The target was a bacterial L-rhamnose mutarotase.

Target sequence: MQRVAQIIRLKPEVIQEYKRIHAAVWPGVLEQIHGSGIRNYSIFLREPENLLFAYFEYHGDDLAADMARMADDPTTQEWWKVTDPMQSPLETIAEGEWWAGAEEVFHTD

Starting nanobody, numbered sequentially along the chain: QLQLVESGGGLVQAGGSMRLSCAASRNIYRSLMGWHRQAPGKQRELVAKILGGGIDYADSVKGRFTISRDNTKNTVYLQMNSLKVEDTAVYYCAARWYGDPRRYWGQGTQVTVSS

All structures and binding outcomes here were computed, and none was checked by experiment.

## Variant 1: Leu32 to Tyr

Leu32 in the binder's CDR1, which rested against target Glu95, was swapped for Tyr. The predicted outcome was a gain in binding, and this became the parent sequence. Tyr32 stayed on Glu95, while binder Gly99 gained a backbone hydrogen bond with target Gly96. Binder Tyr29 traded target Gln77 and Lys81 for Asp84, and binder Leu51 traded target Trp98 for Ala94. The larger ring may have helped by reseating the neighbouring loops.

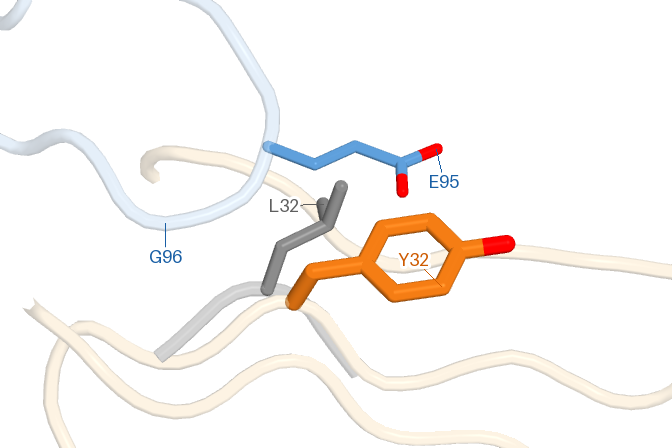
Leu32 to Tyr near target Glu95 and Gly96, with the old side chain gray, the new one orange and target residues blue. In every panel, a dashed line is a polar contact in that particular model; a bond that most other predictions lack is treated as absent in the text.

## Variant 2: Tyr32 to Ile, Leu51 to Gln

Binder Tyr32 touched target Glu95, and Leu51 in CDR2 lay along target Ile93, Ala94 and Glu95. The swaps were evaluated together, and the computed call was strongly unfavorable. No reliable pose emerged. Losing the ring or the hydrophobic contact with Ile93 could have been responsible, but the two effects could not be separated.

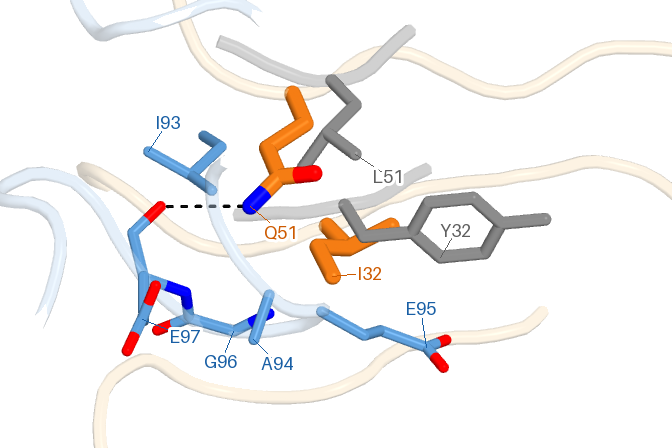
Tyr32 to Ile and Leu51 to Gln beside the target stretch from Ile93 to Glu97.

## Variant 3: Arg30 to Met, Tyr98 to Ile

Arg30 in CDR1 formed a salt bridge with target Asp84 and lay against Trp80 and Trp98. Tyr98 in CDR3 touched the same tryptophans and target Glu97. The sequence containing both swaps was predicted to bind far more loosely. It could not be placed with confidence, perhaps because it lost both a charge and a ring at one patch.

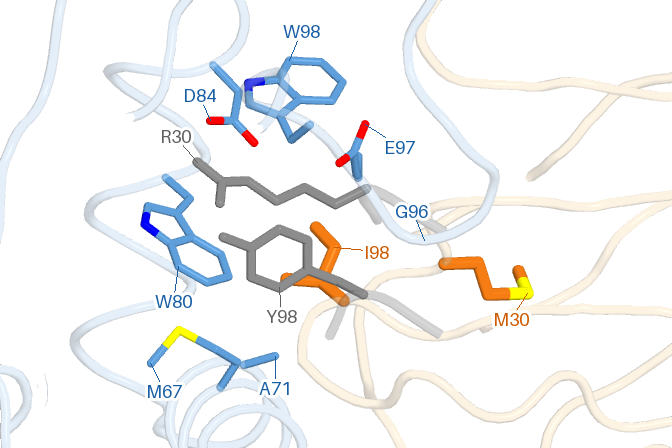
Arg30 to Met and Tyr98 to Ile, laid onto the parent's pose near target Trp80, Asp84 and Trp98.

## Variant 4: Tyr98 to Asn, Gly99 to Val

In CDR3, Tyr98 contacted target Trp80, Glu97 and Trp98, while Gly99 made a backbone hydrogen bond with target Gly96. In predicted binding, these swaps made the binder far inferior to the parent sequence. The pose was uncertain. Asn offered less packing surface, and branched Val may have resisted a backbone shape that Gly allowed.

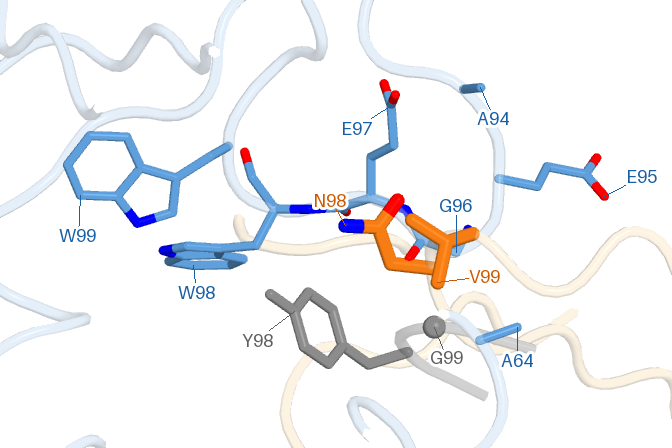
Tyr98 to Asn and Gly99 to Val, laid onto the parent's pose near target Gly96, Glu97 and Trp98.

## Variant 5: Tyr98 to Gln

This swap alone replaced the binder ring that met target Trp80, Glu97 and Trp98. The modelled outcome was a loss of binding. Gln98 still touched Glu97 and Trp98 and hydrogen-bonded to the target backbone at Gly96, Trp98 and Trp99. However, the Trp80 contact disappeared, as did the bond from binder Gly99 to target Gly96. The new polar contacts apparently did not repay the lost aromatic packing.

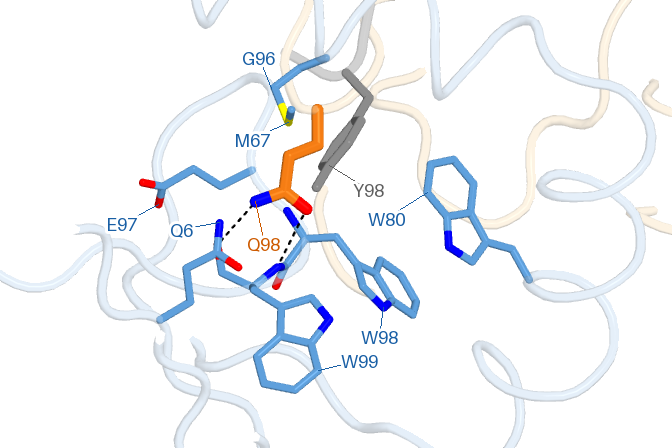
Tyr98 to Gln among target Trp80, Gly96, Glu97, Trp98 and Trp99.

## Variant 6: Arg26 to Ile

Arg26 in CDR1 lay against target Asp72 and formed a salt bridge with it. When the swap to Ile was evaluated, the binding prediction was strongly unfavorable. No dependable complex was obtained. A short hydrophobic side chain could not pair with the carboxylate, which suggested that the salt bridge helped anchor CDR1.

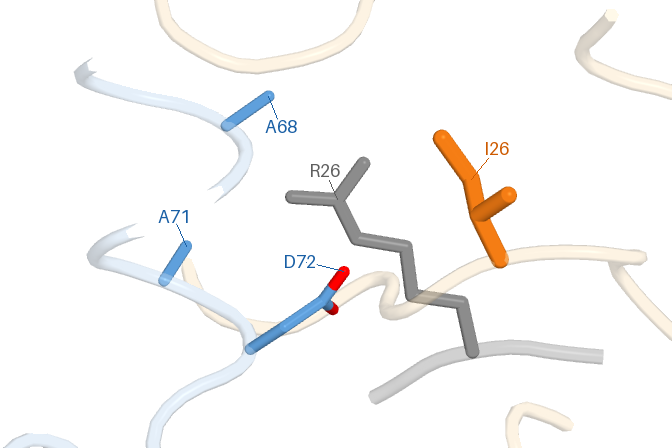
Arg26 to Ile near target Ala68, Ala71 and Asp72.

## Variant 7: Gly52 to Tyr, Arg103 to Lys

Gly52 in CDR2 only grazed target Pro89, Ile93 and Trp98, and Arg103 in CDR3 formed a salt bridge with target Glu95. The sequence carrying both swaps was expected to bind much more loosely. Its placement was unresolved. Tyr may have been too bulky, or Lys may have paired less well with Glu95 despite keeping the charge.

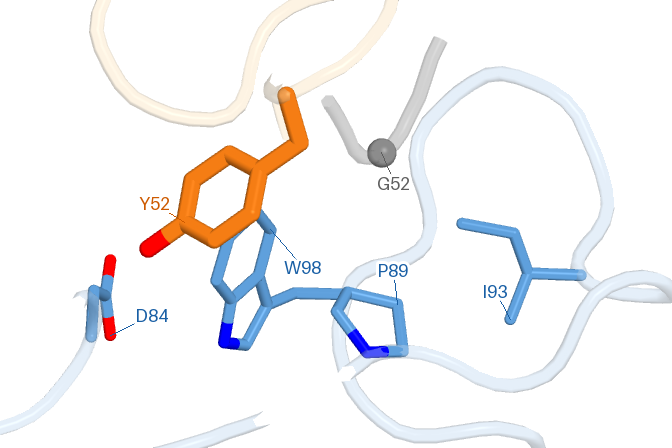
Gly52 to Tyr, laid onto the parent's pose near target Pro89, Ile93 and Trp98.

## Variant 8: Arg30 to Trp

Binder Arg30, which paired with target Asp84 beside Trp80 and Trp98, was changed on its own. The swap left the binder far inferior to the parent sequence in computed binding. There was no trustworthy pose to inspect. An indole might seem suited to two tryptophan neighbours, but its rigid bulk and lack of charge probably counted against it.

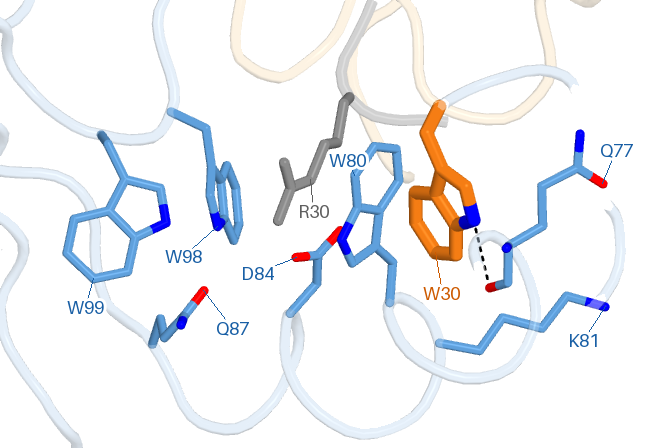
Arg30 to Trp beside target Trp80, Asp84 and Trp98.

## Variant 9: Arg30 to Phe

A smaller ring replaced the same binder Arg, the partner of target Asp84, Trp80 and Trp98. The predicted outcome was a large loss of binding. Again no convincing pose was found. Similar results with two ring sizes pointed to the missing salt bridge as a shared cause.

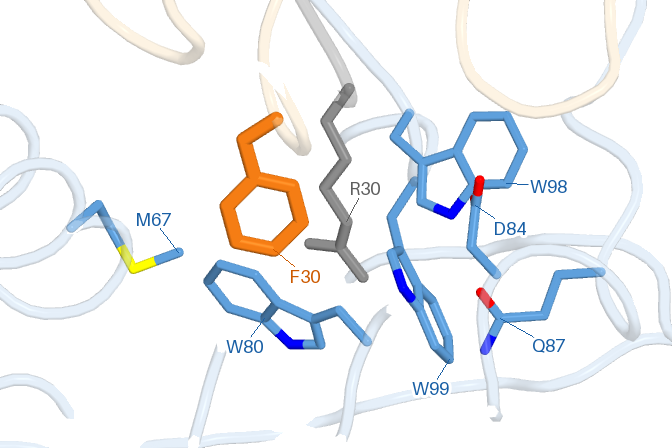
Arg30 to Phe with target Trp80, Asp84, Gln87 and Trp98.

## Variant 10: Tyr29 to Lys

Tyr29 in CDR1 leaned on target Asp84 in the parent sequence. The swap to Lys was assessed for binding, and the computed call was strongly unfavorable. The binder had no well-defined placement. Although Lys could in principle pair with Asp84, it gave up the ring's broad surface and may have been repelled by target Lys81 or binder Arg30.

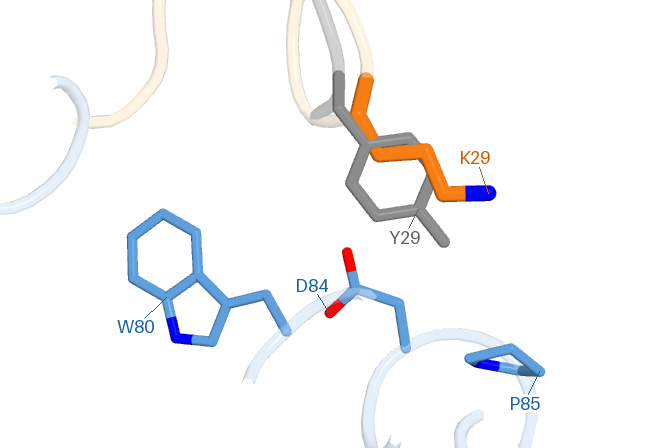
Tyr29 to Lys near target Trp80, Asp84 and Pro85.

## Variant 11: Gly54 to Arg

Gly54 in CDR2 had no consistent contact with the target. The sequence containing Arg here was predicted to bind more tightly, and it became the parent sequence, retaining Tyr32. Arg54 reached target Glu91 and formed a salt bridge, while binder Leu51 lost contact with target Ala94. The long, positive side chain probably helped by extending the interface to an unused acidic residue.

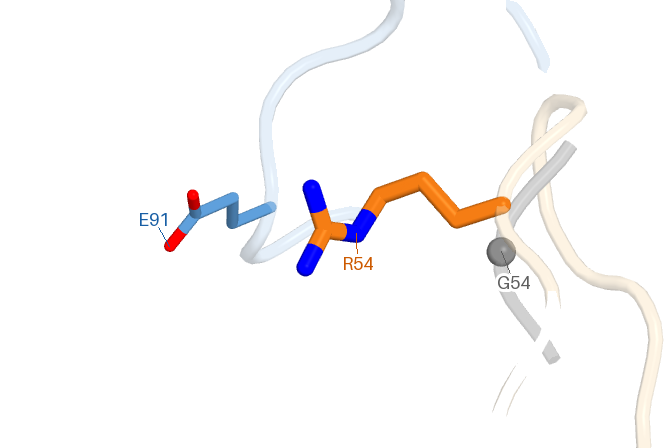
Gly54 to Arg beside target Glu91.

## Variant 12: Arg30 to Met, Trp97 to Phe

Binder Arg30 still engaged target Asp84, Trp80 and Trp98, whereas Trp97 in CDR3 merely brushed target Gly96. In modelled binding, the swaps made the binder far inferior to the parent sequence. Met30 touched all three of Arg's partners and made a backbone hydrogen bond to Asp84, but the salt bridge was gone. Phe97 remained marginal. The pose shifted, separating binder Arg26 from target Ala68 and breaking the hydrogen bonds from binder Asn27 to target Ala71 and Asp72. Packing alone seemed insufficient at position 30, though Phe97 may have contributed.

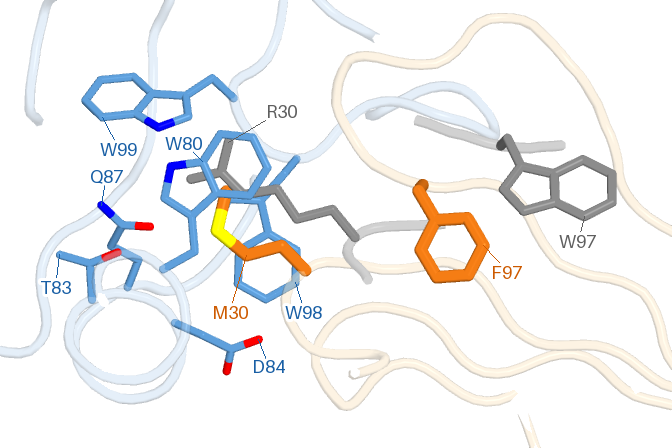
Arg30 to Met and Trp97 to Phe, with target Trp80, Asp84 and Trp98.

## Variant 13: Arg30 to Val, Arg54 to Lys

Binder Arg30 and Arg54 formed salt bridges with target Asp84 and Glu91, respectively. The computed outcome of swapping both was a large loss of binding. No credible pose resulted. Val30 was the likelier cause, since it lacked both charge and reach, but the milder Lys54 swap was never tested alone.

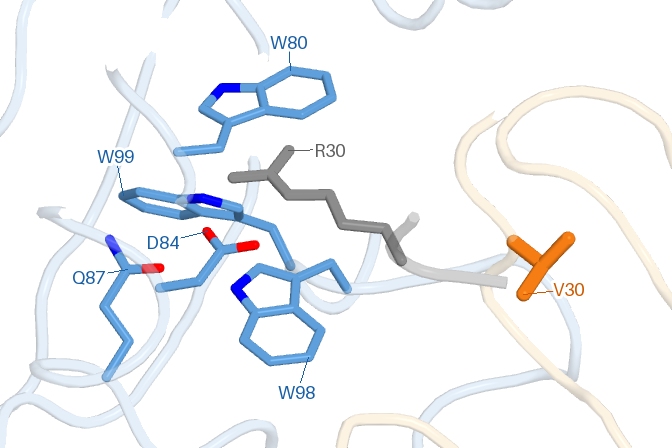
Arg30 to Val, laid onto the parent's pose near target Trp80, Asp84 and Trp98.

## Variant 14: Gly52 to Asp

Binder Gly52 made only glancing contact with target Pro89, Ile93 and Trp98. Asp was evaluated here, and the predicted effect on binding was strongly unfavorable. Asp52 and binder Tyr98 both gained packing against target Trp98, and binder Arg54 bonded to the backbone of target Leu90, while binder Leu51 lost target Glu95. The added contacts did not explain the result. Placing a carboxylate in a tight, largely nonpolar space may have been costly.

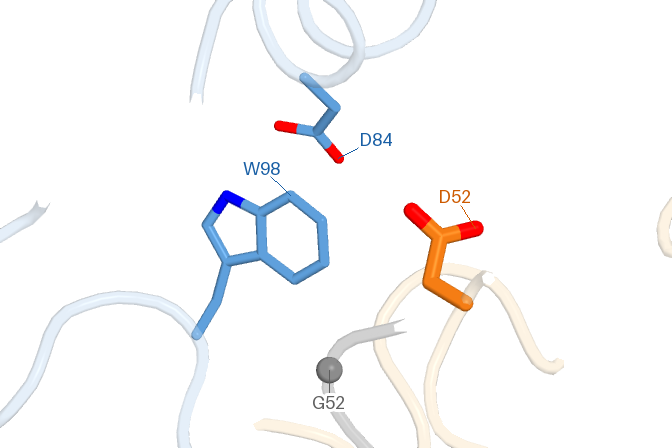
Gly52 to Asp near target Asp84 and Trp98, with the old binder laid onto the new pose.

## Variant 15: Leu51 to Lys, Arg96 to Thr

Leu51 in CDR2 touched target Ile93 and Glu95, and Arg96 in CDR3 formed a salt bridge with that same Glu95. The sequence containing both swaps was predicted to bind more tightly and became the parent sequence. Lys51 kept both contacts and added a hydrogen bond to the Ile93 backbone. Thr96 hydrogen-bonded to Glu95 and touched target Gly96, while binder Tyr98 gained contact with target Trp98. A closer polar fit to this loop may have outweighed the lost salt bridge, though neither swap could be credited alone.

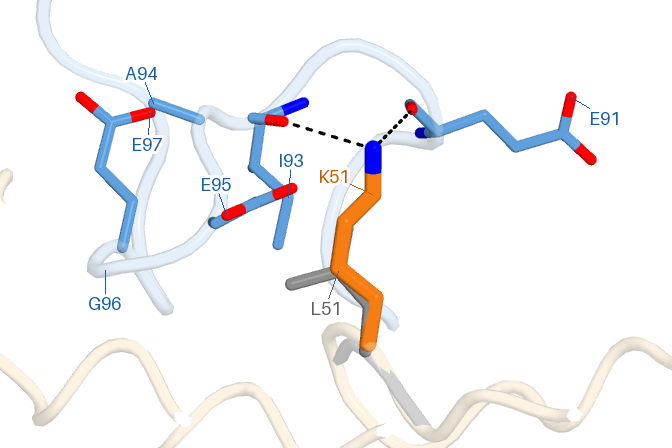
Leu51 to Lys beside target Ile93, Ala94 and Glu95.

## Variant 16: Arg54 to Tyr, Tyr98 to Leu

Binder Arg54 now lay against target Glu91 and hydrogen-bonded to the Pro89 backbone, while binder Tyr98 met target Trp80 and Trp98. The swaps made the binder inferior to the parent sequence in expected binding. Tyr54 preserved both of Arg's contacts. Leu98 kept target Trp80 but exchanged Trp98 for Glu97, and binder Tyr29 lost target Gln77. This pointed tentatively to the missing ring at position 98, although the lost charge at 54 could also have mattered.

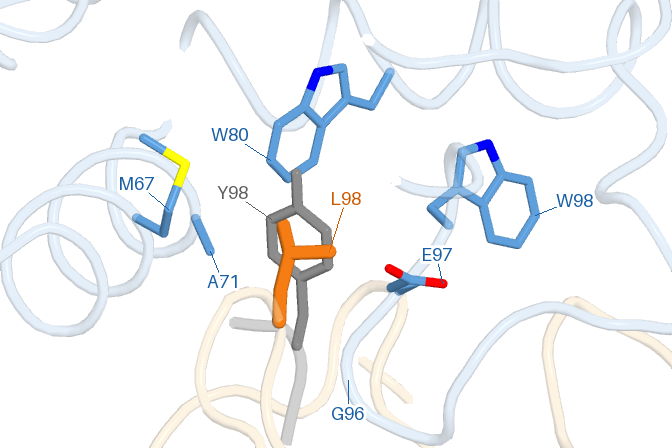
Tyr98 to Leu among target Trp80, Glu97 and Trp98.

## Variant 17: Asn27 to Asp

Asn27 in CDR1 hydrogen-bonded to target Asp72. The predicted outcome of the swap was a large loss of binding. Asp27 lost that bond and touched target Gln77, which binder Tyr29 no longer reached. Binder Tyr98 gained target Glu97, and binder Thr96 lost target Gly96. Replacing a hydrogen-bond donor with a negative charge probably turned attraction to Asp72 into repulsion.

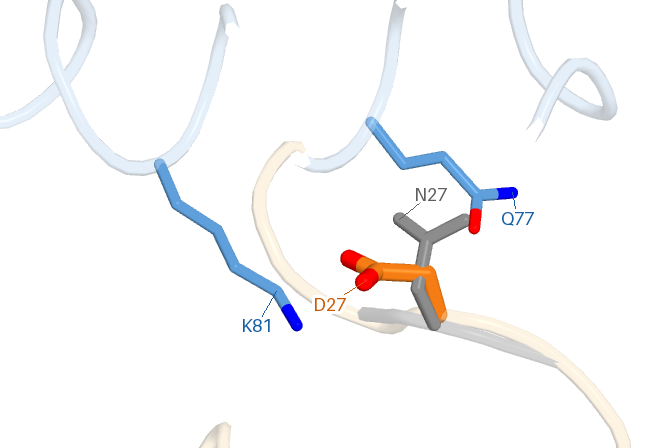
Asn27 to Asp near target Gln77 and Lys81, with the old binder laid onto the new pose.

## The best design and what the predictions favored

Variant 15 was the best overall, with a confidently modelled interface and far better predicted binding than the start. It carried Leu32 to Tyr, Leu51 to Lys, Gly54 to Arg and Arg96 to Thr.

Final sequence: QLQLVESGGGLVQAGGSMRLSCAASRNIYRSYMGWHRQAPGKQRELVAKIKGGRIDYADSVKGRFTISRDNTKNTVYLQMNSLKVEDTAVYYCAATWYGDPRRYWGQGTQVTVSS

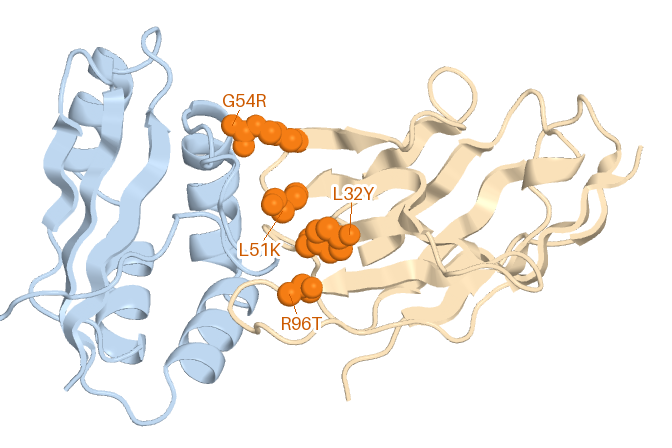
The final complex, with the target pale blue, the binder pale orange and side chains that differ from the start as orange spheres.

The predictions favored a binder that met this target's acidic residues with positive charges and hydrogen-bond donors. The clearest cases were in CDR1: Arg26 and Asn27 at target Asp72, and Arg30 pairing with target Asp84 while lying against Trp80 and Trp98. Aromatic side chains were preferred at binder Tyr29, against target Gln77 and Lys81, and at binder Tyr98, against the two tryptophans.

Along the target loop from Pro89 to Gly96, the favored binder combined packing with polar contacts. Its Arg54 and Lys51 bonded to the target backbone, its Tyr32, Thr96 and Arg103 gathered around target Glu95, and its Gly99 paired with the backbone of target Gly96. Positions 51, 96, 99 and 103 were changed only in paired swaps, so their individual preferences remained less certain.

The predictions argued against hydrophobic replacements for binder Arg26 or Arg30, an acid at 27, Lys at 29 and nonaromatic residues at 98. They also favored leaving position 52 as Gly, and showed that added contacts could accompany weaker predicted binding.